User: The target is a YdhG-like domain-containing protein from Alphaproteobacteria.

Target sequence: MRPFDDPNVASAYEAFAADTRSGALDLRDLVFATAQELQPAVSVTEALRWGQPAYLSPKGTTIRLGGHTSARFALFVHCQTRLIGEFTSAFPGADRIDGNRAILFDEVGQIDPVRHGWLIARALTYHR

Starting minibinder: NLSELKERLEKIIEALKSLNPEAKKLVDAIVKEYENPWDDIKKLEEFLGKLRKVIQGSSGSVIIGGKEITPHILESGLHYVMNALEDIYQ

Predicted structure:
């Protein structure tokens, strides 16, 4: 597990319910792994945005991780982007979707490094 | 624009207070703590973050203008406001 540099982000993860925390931590690892695998690799800043763990890149849009009213945890993207639409076109029927803003998860086993890494990569490079 | 986002947030707050007595109590305390959250971006960020937590911990629904308003709908509305504010303050 990648260590936290910002204690406020670490505290936000500690405040999650246990099943939210475990899923969000796995997605967090995938965000950093995906950023490192990009060519060239993408620098990711981890911070709180609106009280929520957020992942920012120089030429991307913000990714957020946390709980959801209808799921145990979620991968959030900016709702005004084409990210969810492009994702569902590439991987139809593979995930529970919340509008244009989130991929919903009820257990960590639903995380697919290839499929969800694909989405993360596009978010991190959205404005290239 | 900012005026539209203020109106949207006010509607979210009123709907959230109407969901159930526990939500009302929590939101009233938050509103009292942050009397003018729009005065400072850091205050606004904290205010919205606390509202998000109340929404995520809430249950029930309320009918407003013939529509059923649920915590999921309020969460989506708050997410829209947060994304729009991030775009303004980039």
């Amino acid at each position: 597990m990648r260590p936290f540099d910002d204690p406020n982000v670490a505290s936000a993860y500690e405040a999650f319910a246990a099943d939210t925390r475990s899923g969000a931590l796995d997605l967090r690892d995938l965000v950093f792994a995906t950023a490192q695998e990009l060519q060239p690799a993408v620098s990711v800043t981890e911070a709180l945005r609106w009280g929520q763990p957020a992942y920012l890149s120089p030429k991307g849009t913000t990714i957020r991780l946390g709980g959801h009213t209808s799921a145990r945890f979620a991968l959030f993207v900016h709702c005004q982007t084409r990210l969810i639409g492009e994702f569902t076109s590439a991987f139809p029927g593979a995930d529970r979707i919340d509008g244009n803003r989130a991929i919903l998860f009820d257990e960590v086993g639903q995380i697919d490094p290839v499929r969800h890494g694909w989405l993360i990569a596009r978010a991190l490079t959205y404005h290239r | 624009n900012l005026s539209e986002l203020k109106e949207r947030l006010e509607k979210i707050i009123e709907a959230l207070k109407s969901l159930n007595p526990e939500a009302k109590k929590l939101v009233d305390a938050i509103v009292k703590e942050y009397e003018n959250p729009w005065d400072d971006i850091k205050k606004l960020e904290e205010f919205l973050g606390k509202l998000r937590k109340v929404i995520q911990g809430s249950s029930g629904s309320v009918i407003i203008g013939g529509k059923e308003i649920t915590p999921h709908i309020l969460e989506s509305g708050l997410h829209y406001v947060m994304n729009a504010l991030e775009d303004i303050y980039q």

All structures and binding effects discussed here are computed, not measured.

The first trial is E75→R/L85→M. Binder E75 touches target H68, hydrogen-bonds to T69 and forms a salt bridge with R101, while binder L85 rests against target W50. How does the pair rate for binding?

Advisor: Harmful, most likely. No reliable binding position is predicted. Arginine may repel target R101, but the two changes can't be judged separately.

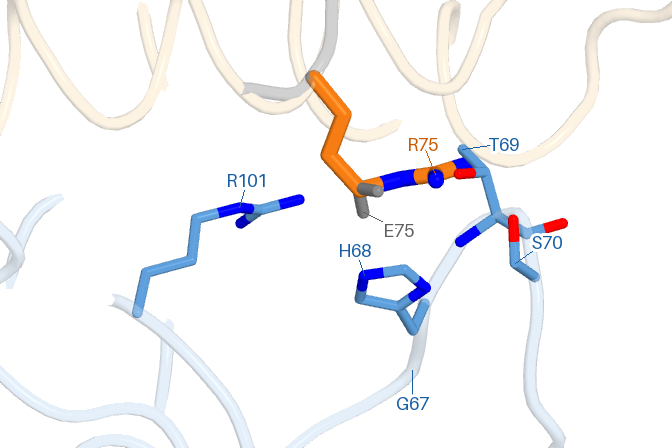
E75→R overlaid on the earlier pose near target T69 and R101, with the old side chain gray, the new orange and the target blue. Only one of the repeated predictions is pictured each time, with dashes for its possible hydrogen bonds; the text counts only contacts that most of the models share.

User: Binder H79 touches target F76, C79 and R101 and hydrogen-bonds to the V77 backbone. Is binding impaired by H79→W?

Advisor: Yes, it is predicted to be impaired, and the binder's placement becomes uncertain. Tryptophan may be too bulky here.

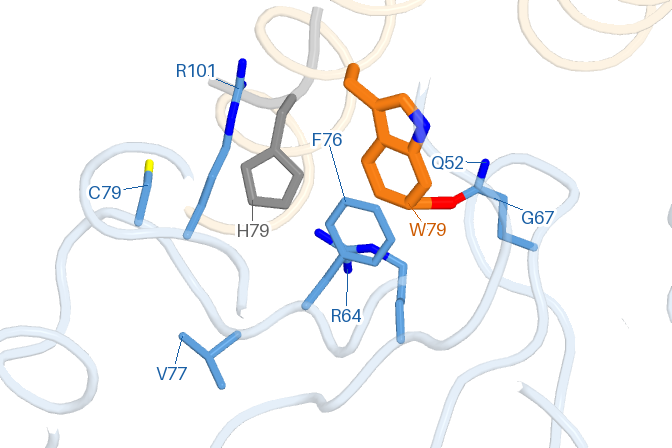
H79→W among target F76, V77, C79 and R101.

User: Is E75→T, replacing the glutamate that meets target H68, T69 and R101, an upgrade or a downgrade?

Advisor: A predicted downgrade, with no dependable pose. Shorter, uncharged threonine probably can't reproduce the glutamate's bonds.

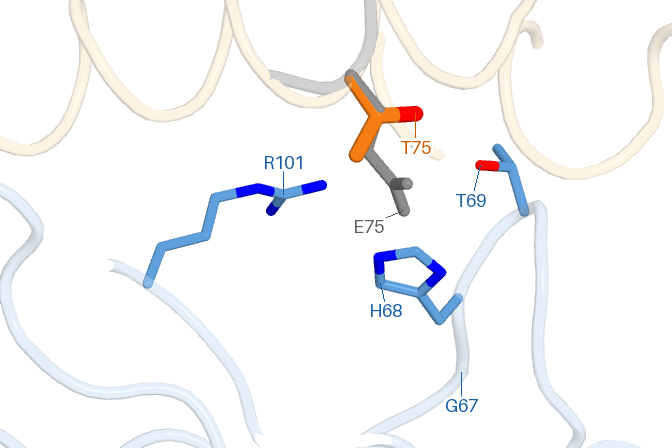
E75→T overlaid on the earlier pose near target H68, T69 and R101.

User: Binder R52 hydrogen-bonds to the target backbone at W50 and G51 and touches Q52. Binder Y80 grazes target C79 and Q80. Would R52→K/Y80→E strengthen the grip?

Advisor: No, the modelled grip weakens and the docking is unclear. Lysine may miss arginine's backbone bonds, though losing the tyrosine could also matter.

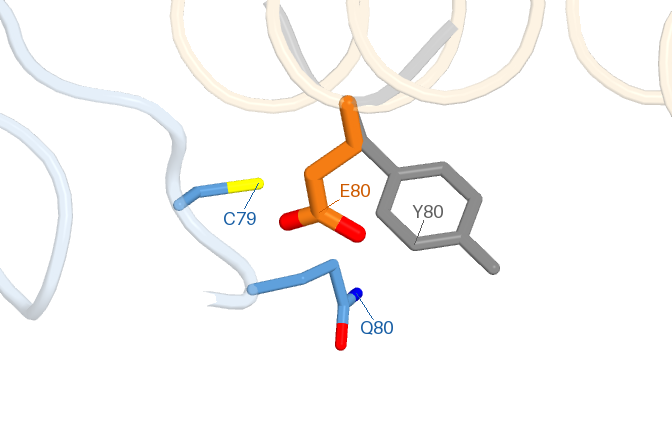
Y80→E overlaid on the earlier pose near target C79 and Q80.

User: Binder E45 lies against target W50 and hydrogen-bonds to its backbone, while binder D87 bonds to target H78. If E45→M/D87→Q were the only difference, would binding remain the same?

Advisor: No, it is expected to decrease, and no trustworthy complex emerges. Methionine can't keep that backbone bond, but either change could be responsible.

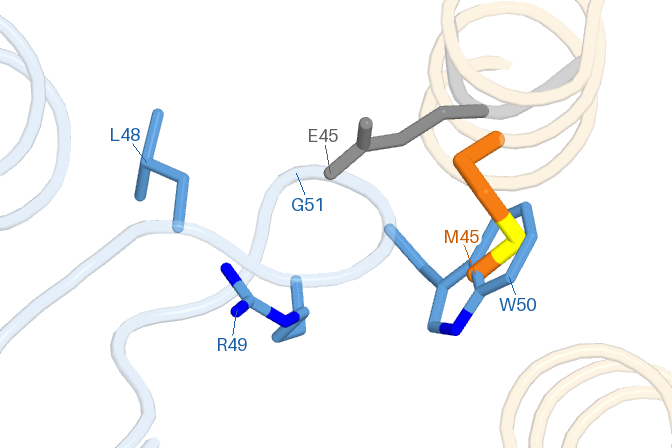
E45→M overlaid on the earlier pose near target R49 and W50.

User: Binder P71 only brushes target T69. Rate P71→Y for binding.

Advisor: Harmful, most likely. The prediction leaves the binder's position unsettled, and the proline's faint contact doesn't explain why.

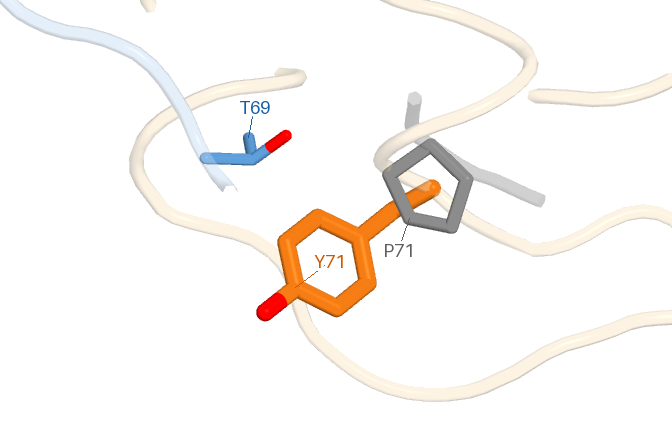
P71→Y beside target T69.

User: Binder A84, on helix 4, has no consistent contact with the target. Does A84→M impair binding?

Advisor: Not at all; predicted binding is greatly enhanced, making this the best design so far. M84 reaches target Q80, although binder E75 loses its packing and salt bridge with target R101. The longer side chain probably covers surface that alanine can't reach.

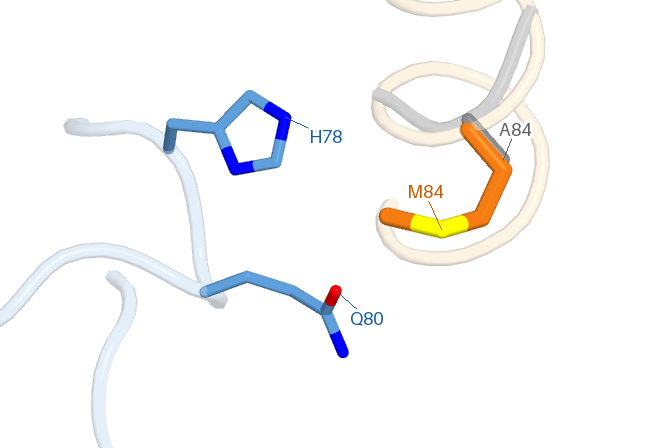
A84→M near target H78 and Q80.

User: With M84 kept, binder H79 touches target F76 and hydrogen-bonds to R101. Binder E86 bonds to target T62 and forms a salt bridge with R64. Is H79→Y/E86→R an upgrade or a downgrade?

Advisor: A large predicted downgrade, without a credible pose. Arginine may repel target R64, tyrosine may crowd its neighbours, or both.

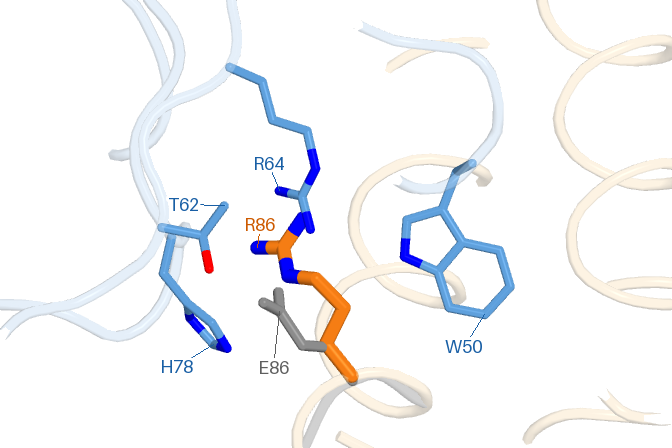
E86→R overlaid on the earlier pose near target T62 and R64.

User: Binder H72 hydrogen-bonds to target D98, and binder E75 holds target H68 and T69. Would H72→S/E75→Q tighten the grip?

Advisor: No, the computed grip is much weaker, and the new contacts can't be read reliably. Losing the histidine's bond or the glutamate's charge could each contribute.

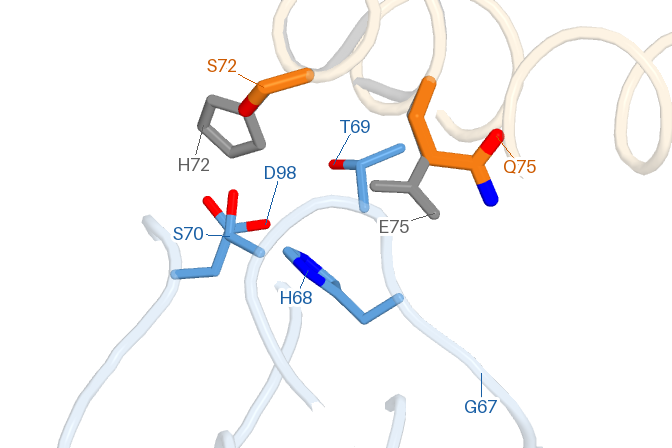
H72→S/E75→Q overlaid on the earlier pose near target H68, T69 and D98.

User: Binder E45 leans on target W50. If E45→Q were the only difference from the best design so far, would binding stay the same?

Advisor: No, it is predicted to decrease. Q45 still meets W50, binder E75 regains its salt bridge with target R101, and binder H79 gains a bond to target R64. These contacts don't explain the decline.

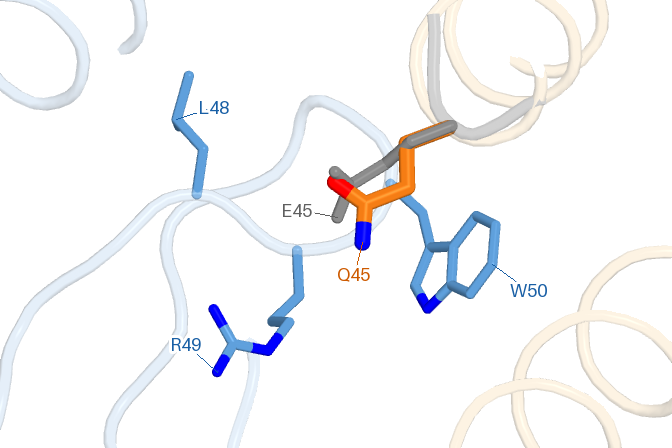
E45→Q beside target L48, R49 and W50.

User: Rate E75→Q/M84→I, which replaces the glutamate at target H68 and T69 and the methionine at target Q80.

Advisor: Very harmful, most likely, with no well-defined complex predicted. Shorter, branched isoleucine may fall short of Q80, but its effect is mixed with that of the lost charge.

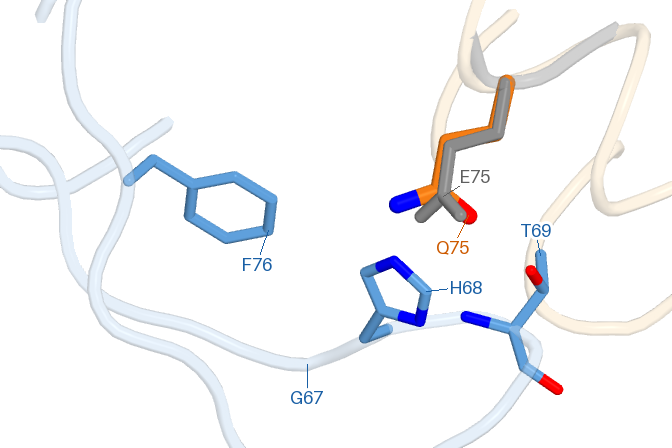
E75→Q overlaid on the earlier pose near target H68 and T69.

User: Binder N83 sits against target H78 and C79, with hydrogen bonds involving backbone atoms to both. Is binding impaired by N83→D?

Advisor: Not at all; it is predicted to be much enhanced, and D83 joins M84 in the best design so far. The same contacts persist, while target R64 gains a bond to binder H79 and loses its salt bridge with binder E86. Aspartate has nearly asparagine's shape, so the likely advantage is negative charge near R64.

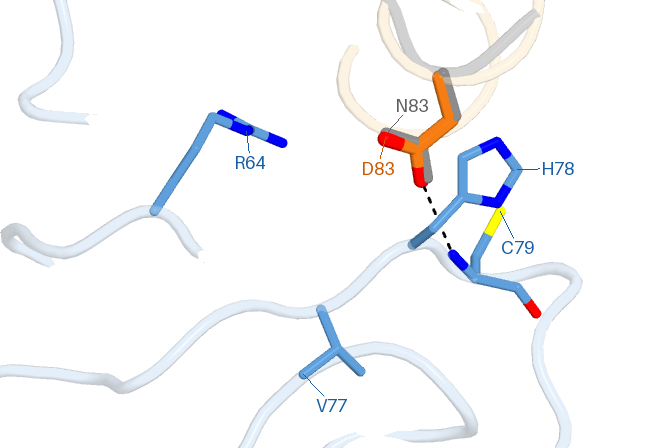
N83→D near target R64, H78 and C79.

User: Is D83→S, at that same contact with target H78 and C79, an upgrade or a downgrade?

Advisor: A steep downgrade in the prediction. S83 keeps H78 but loses C79. Binder H79 regains target V77 and C79, and binder E86 pairs with target R64 again, but these apparently can't replace aspartate's reach and charge.

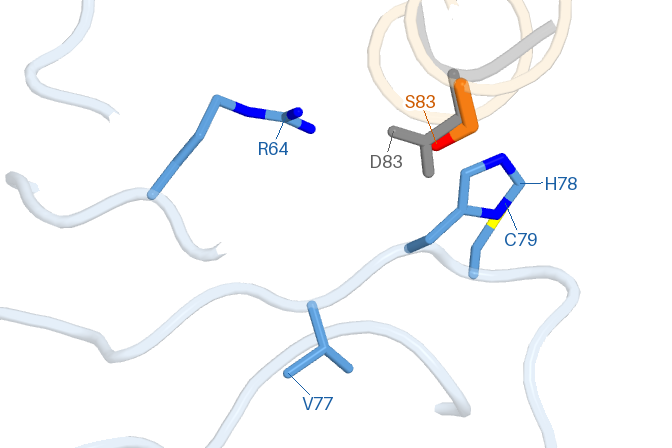
D83→S near target R64, H78 and C79.

User: Would D83→P, again facing target H78 and C79, strengthen the grip?

Advisor: No, the expected grip weakens sharply, and the binder finds no clear seat. Proline removes the charge and probably distorts helix 4.

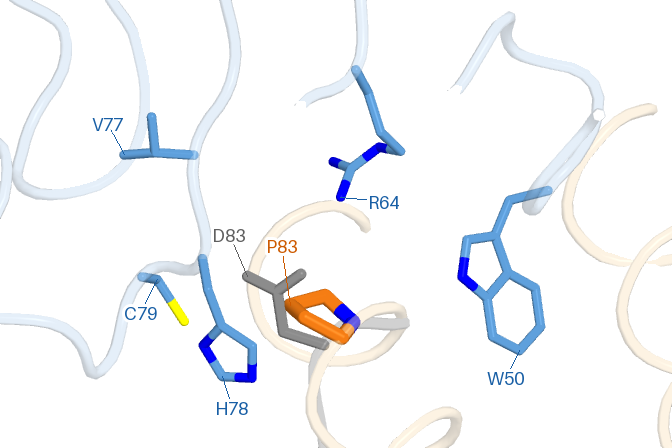
D83→P near target W50, R64, H78 and C79.

User: Binder H72 still meets target D98, and binder E75 target H68 and T69. With H72→S/E75→Q now applied to the D83 design, would binding remain the same?

Advisor: No, it is predicted to fall a long way. S72 leaves D98 and only skims target T69 and S70, while Q75 hydrogen-bonds to both H68 and T69. The lost D98 contact is a plausible cause, though the missing charge may count too.

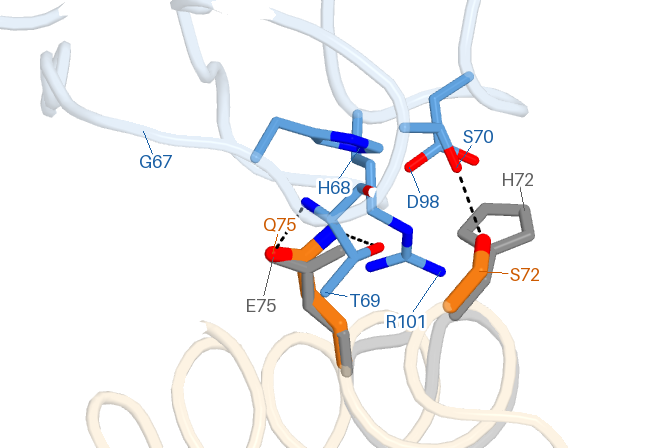
H72→S/E75→Q near target H68, T69, S70 and D98.

User: Binder E45 touches target W50 and bonds to its backbone. Binder H79 touches target F76 and hydrogen-bonds to R64 and R101. Rate E45→Q/H79→D for binding.

Advisor: Beneficial, most likely, and both changes enter the best design so far. In the model, D79 forms a salt bridge with target R101, which binder E75 touches again. Q45 stays against target W50, though both it and binder R52 lack the earlier bonds to that backbone. The new charge pair is a plausible reason, since E45→Q alone hurts an earlier design, but H79→D is not tested alone.

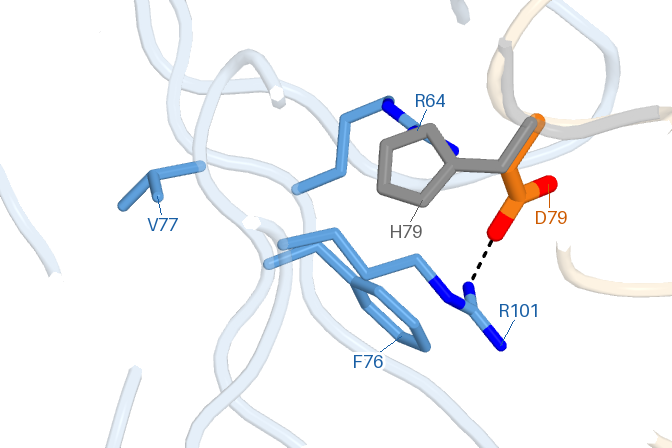
H79→D among target R64, F76 and R101.

User: Binder Q45 and L85 both lie against target W50. Does Q45→F/L85→Q impair binding?

Advisor: Yes, predicted binding is severely impaired. F45 touches W50, as binder E86 now does, but Q85 makes no lasting target contact. Losing leucine's nonpolar cover of the tryptophan may be the cost, though neither change is isolated.

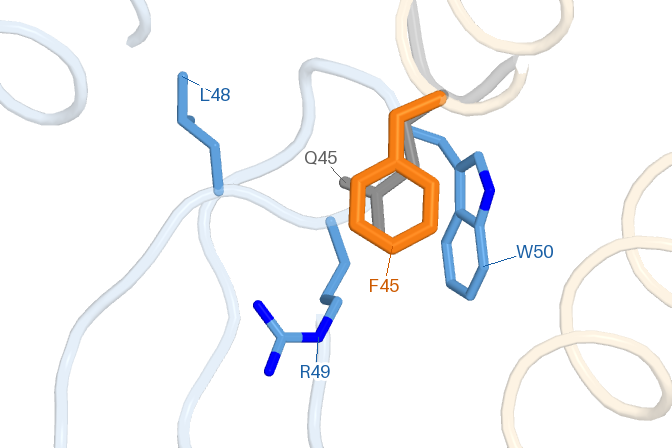
Q45→F beside target L48, R49 and W50.

User: Is L85→P, replacing only that leucine against target W50, an upgrade or a downgrade?

Advisor: A major predicted downgrade, with the binding position in doubt. Proline probably both disturbs the helix and gives up the leucine's packing.

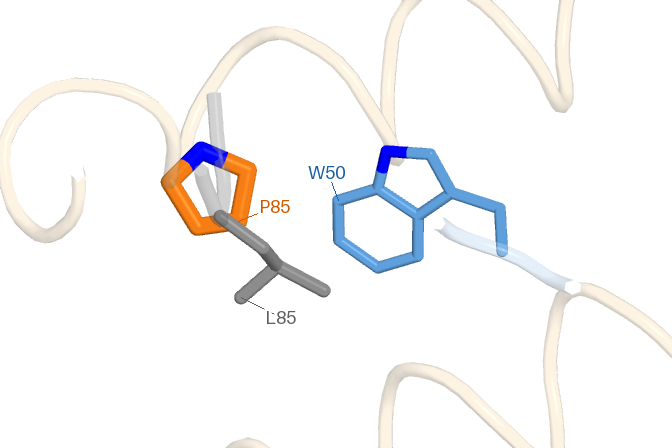
L85→P beside target W50.

User: Binder H72 touches and hydrogen-bonds to target D98. Would H72→I strengthen the grip?

Advisor: No, the modelled grip weakens. I72 meets target S70 instead, and binder Q56 picks up target T69, while target R101 loses its packing with binder E75 and its bond to binder S76. Like serine, isoleucine gives up D98, suggesting that this bond matters.

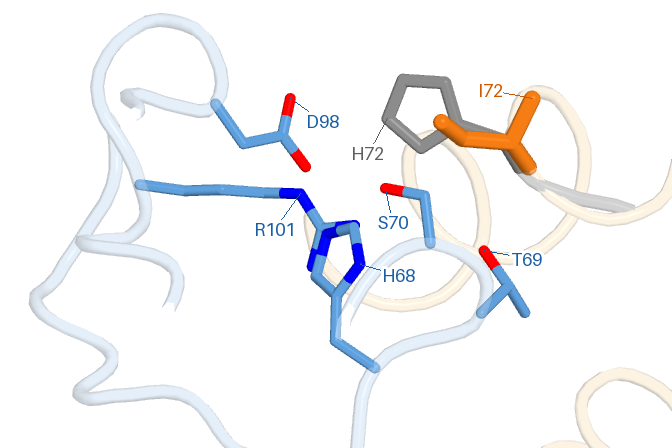
H72→I near target S70, D98 and R101.

User: Which design is best overall, and what does this target want from a binder?

Advisor: The best carries E45→Q/H79→D/N83→D/A84→M and is predicted to bind far better than the start, with a confidently modelled interface.

Final sequence: NLSELKERLEKIIEALKSLNPEAKKLVDAIVKEYENPWDDIKKLQEFLGKLRKVIQGSSGSVIIGGKEITPHILESGLDYVMDMLEDIYQ

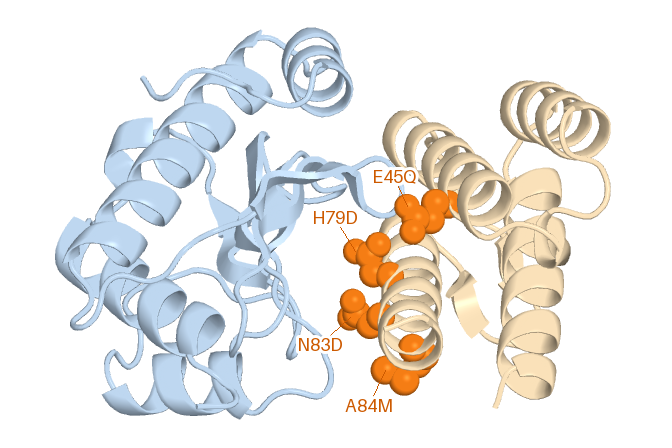
The final complex, with the target pale blue, the binder pale orange and the changed side chains as orange spheres.

The predictions favor an acidic face on binder helix 4, opposite the target's arginines. In the final model, binder E75 and D79 pair with target R101, and binder D83 pairs with target R64 while holding H78 and C79. Hydrogen bonds surround these pairs: binder H72 to target D98, binder E75 to target H68 and T69, binder S76 to target R101, binder E86 to target W50 and T62, and binder D87 to target H78.

They also favor nonpolar side chains around target W50, supplied by binder L48, M82 and L85 with Q45 alongside, and a long methionine at binder position 84 to reach target Q80.

On the binder, they disfavor proline at 83 or 85, serine at 83, large aromatics at 71 or 79, and replacing H72 or E75. Arginine at 75 or 86 and glutamine at 85 also look unfavorable, though that evidence comes only from paired changes.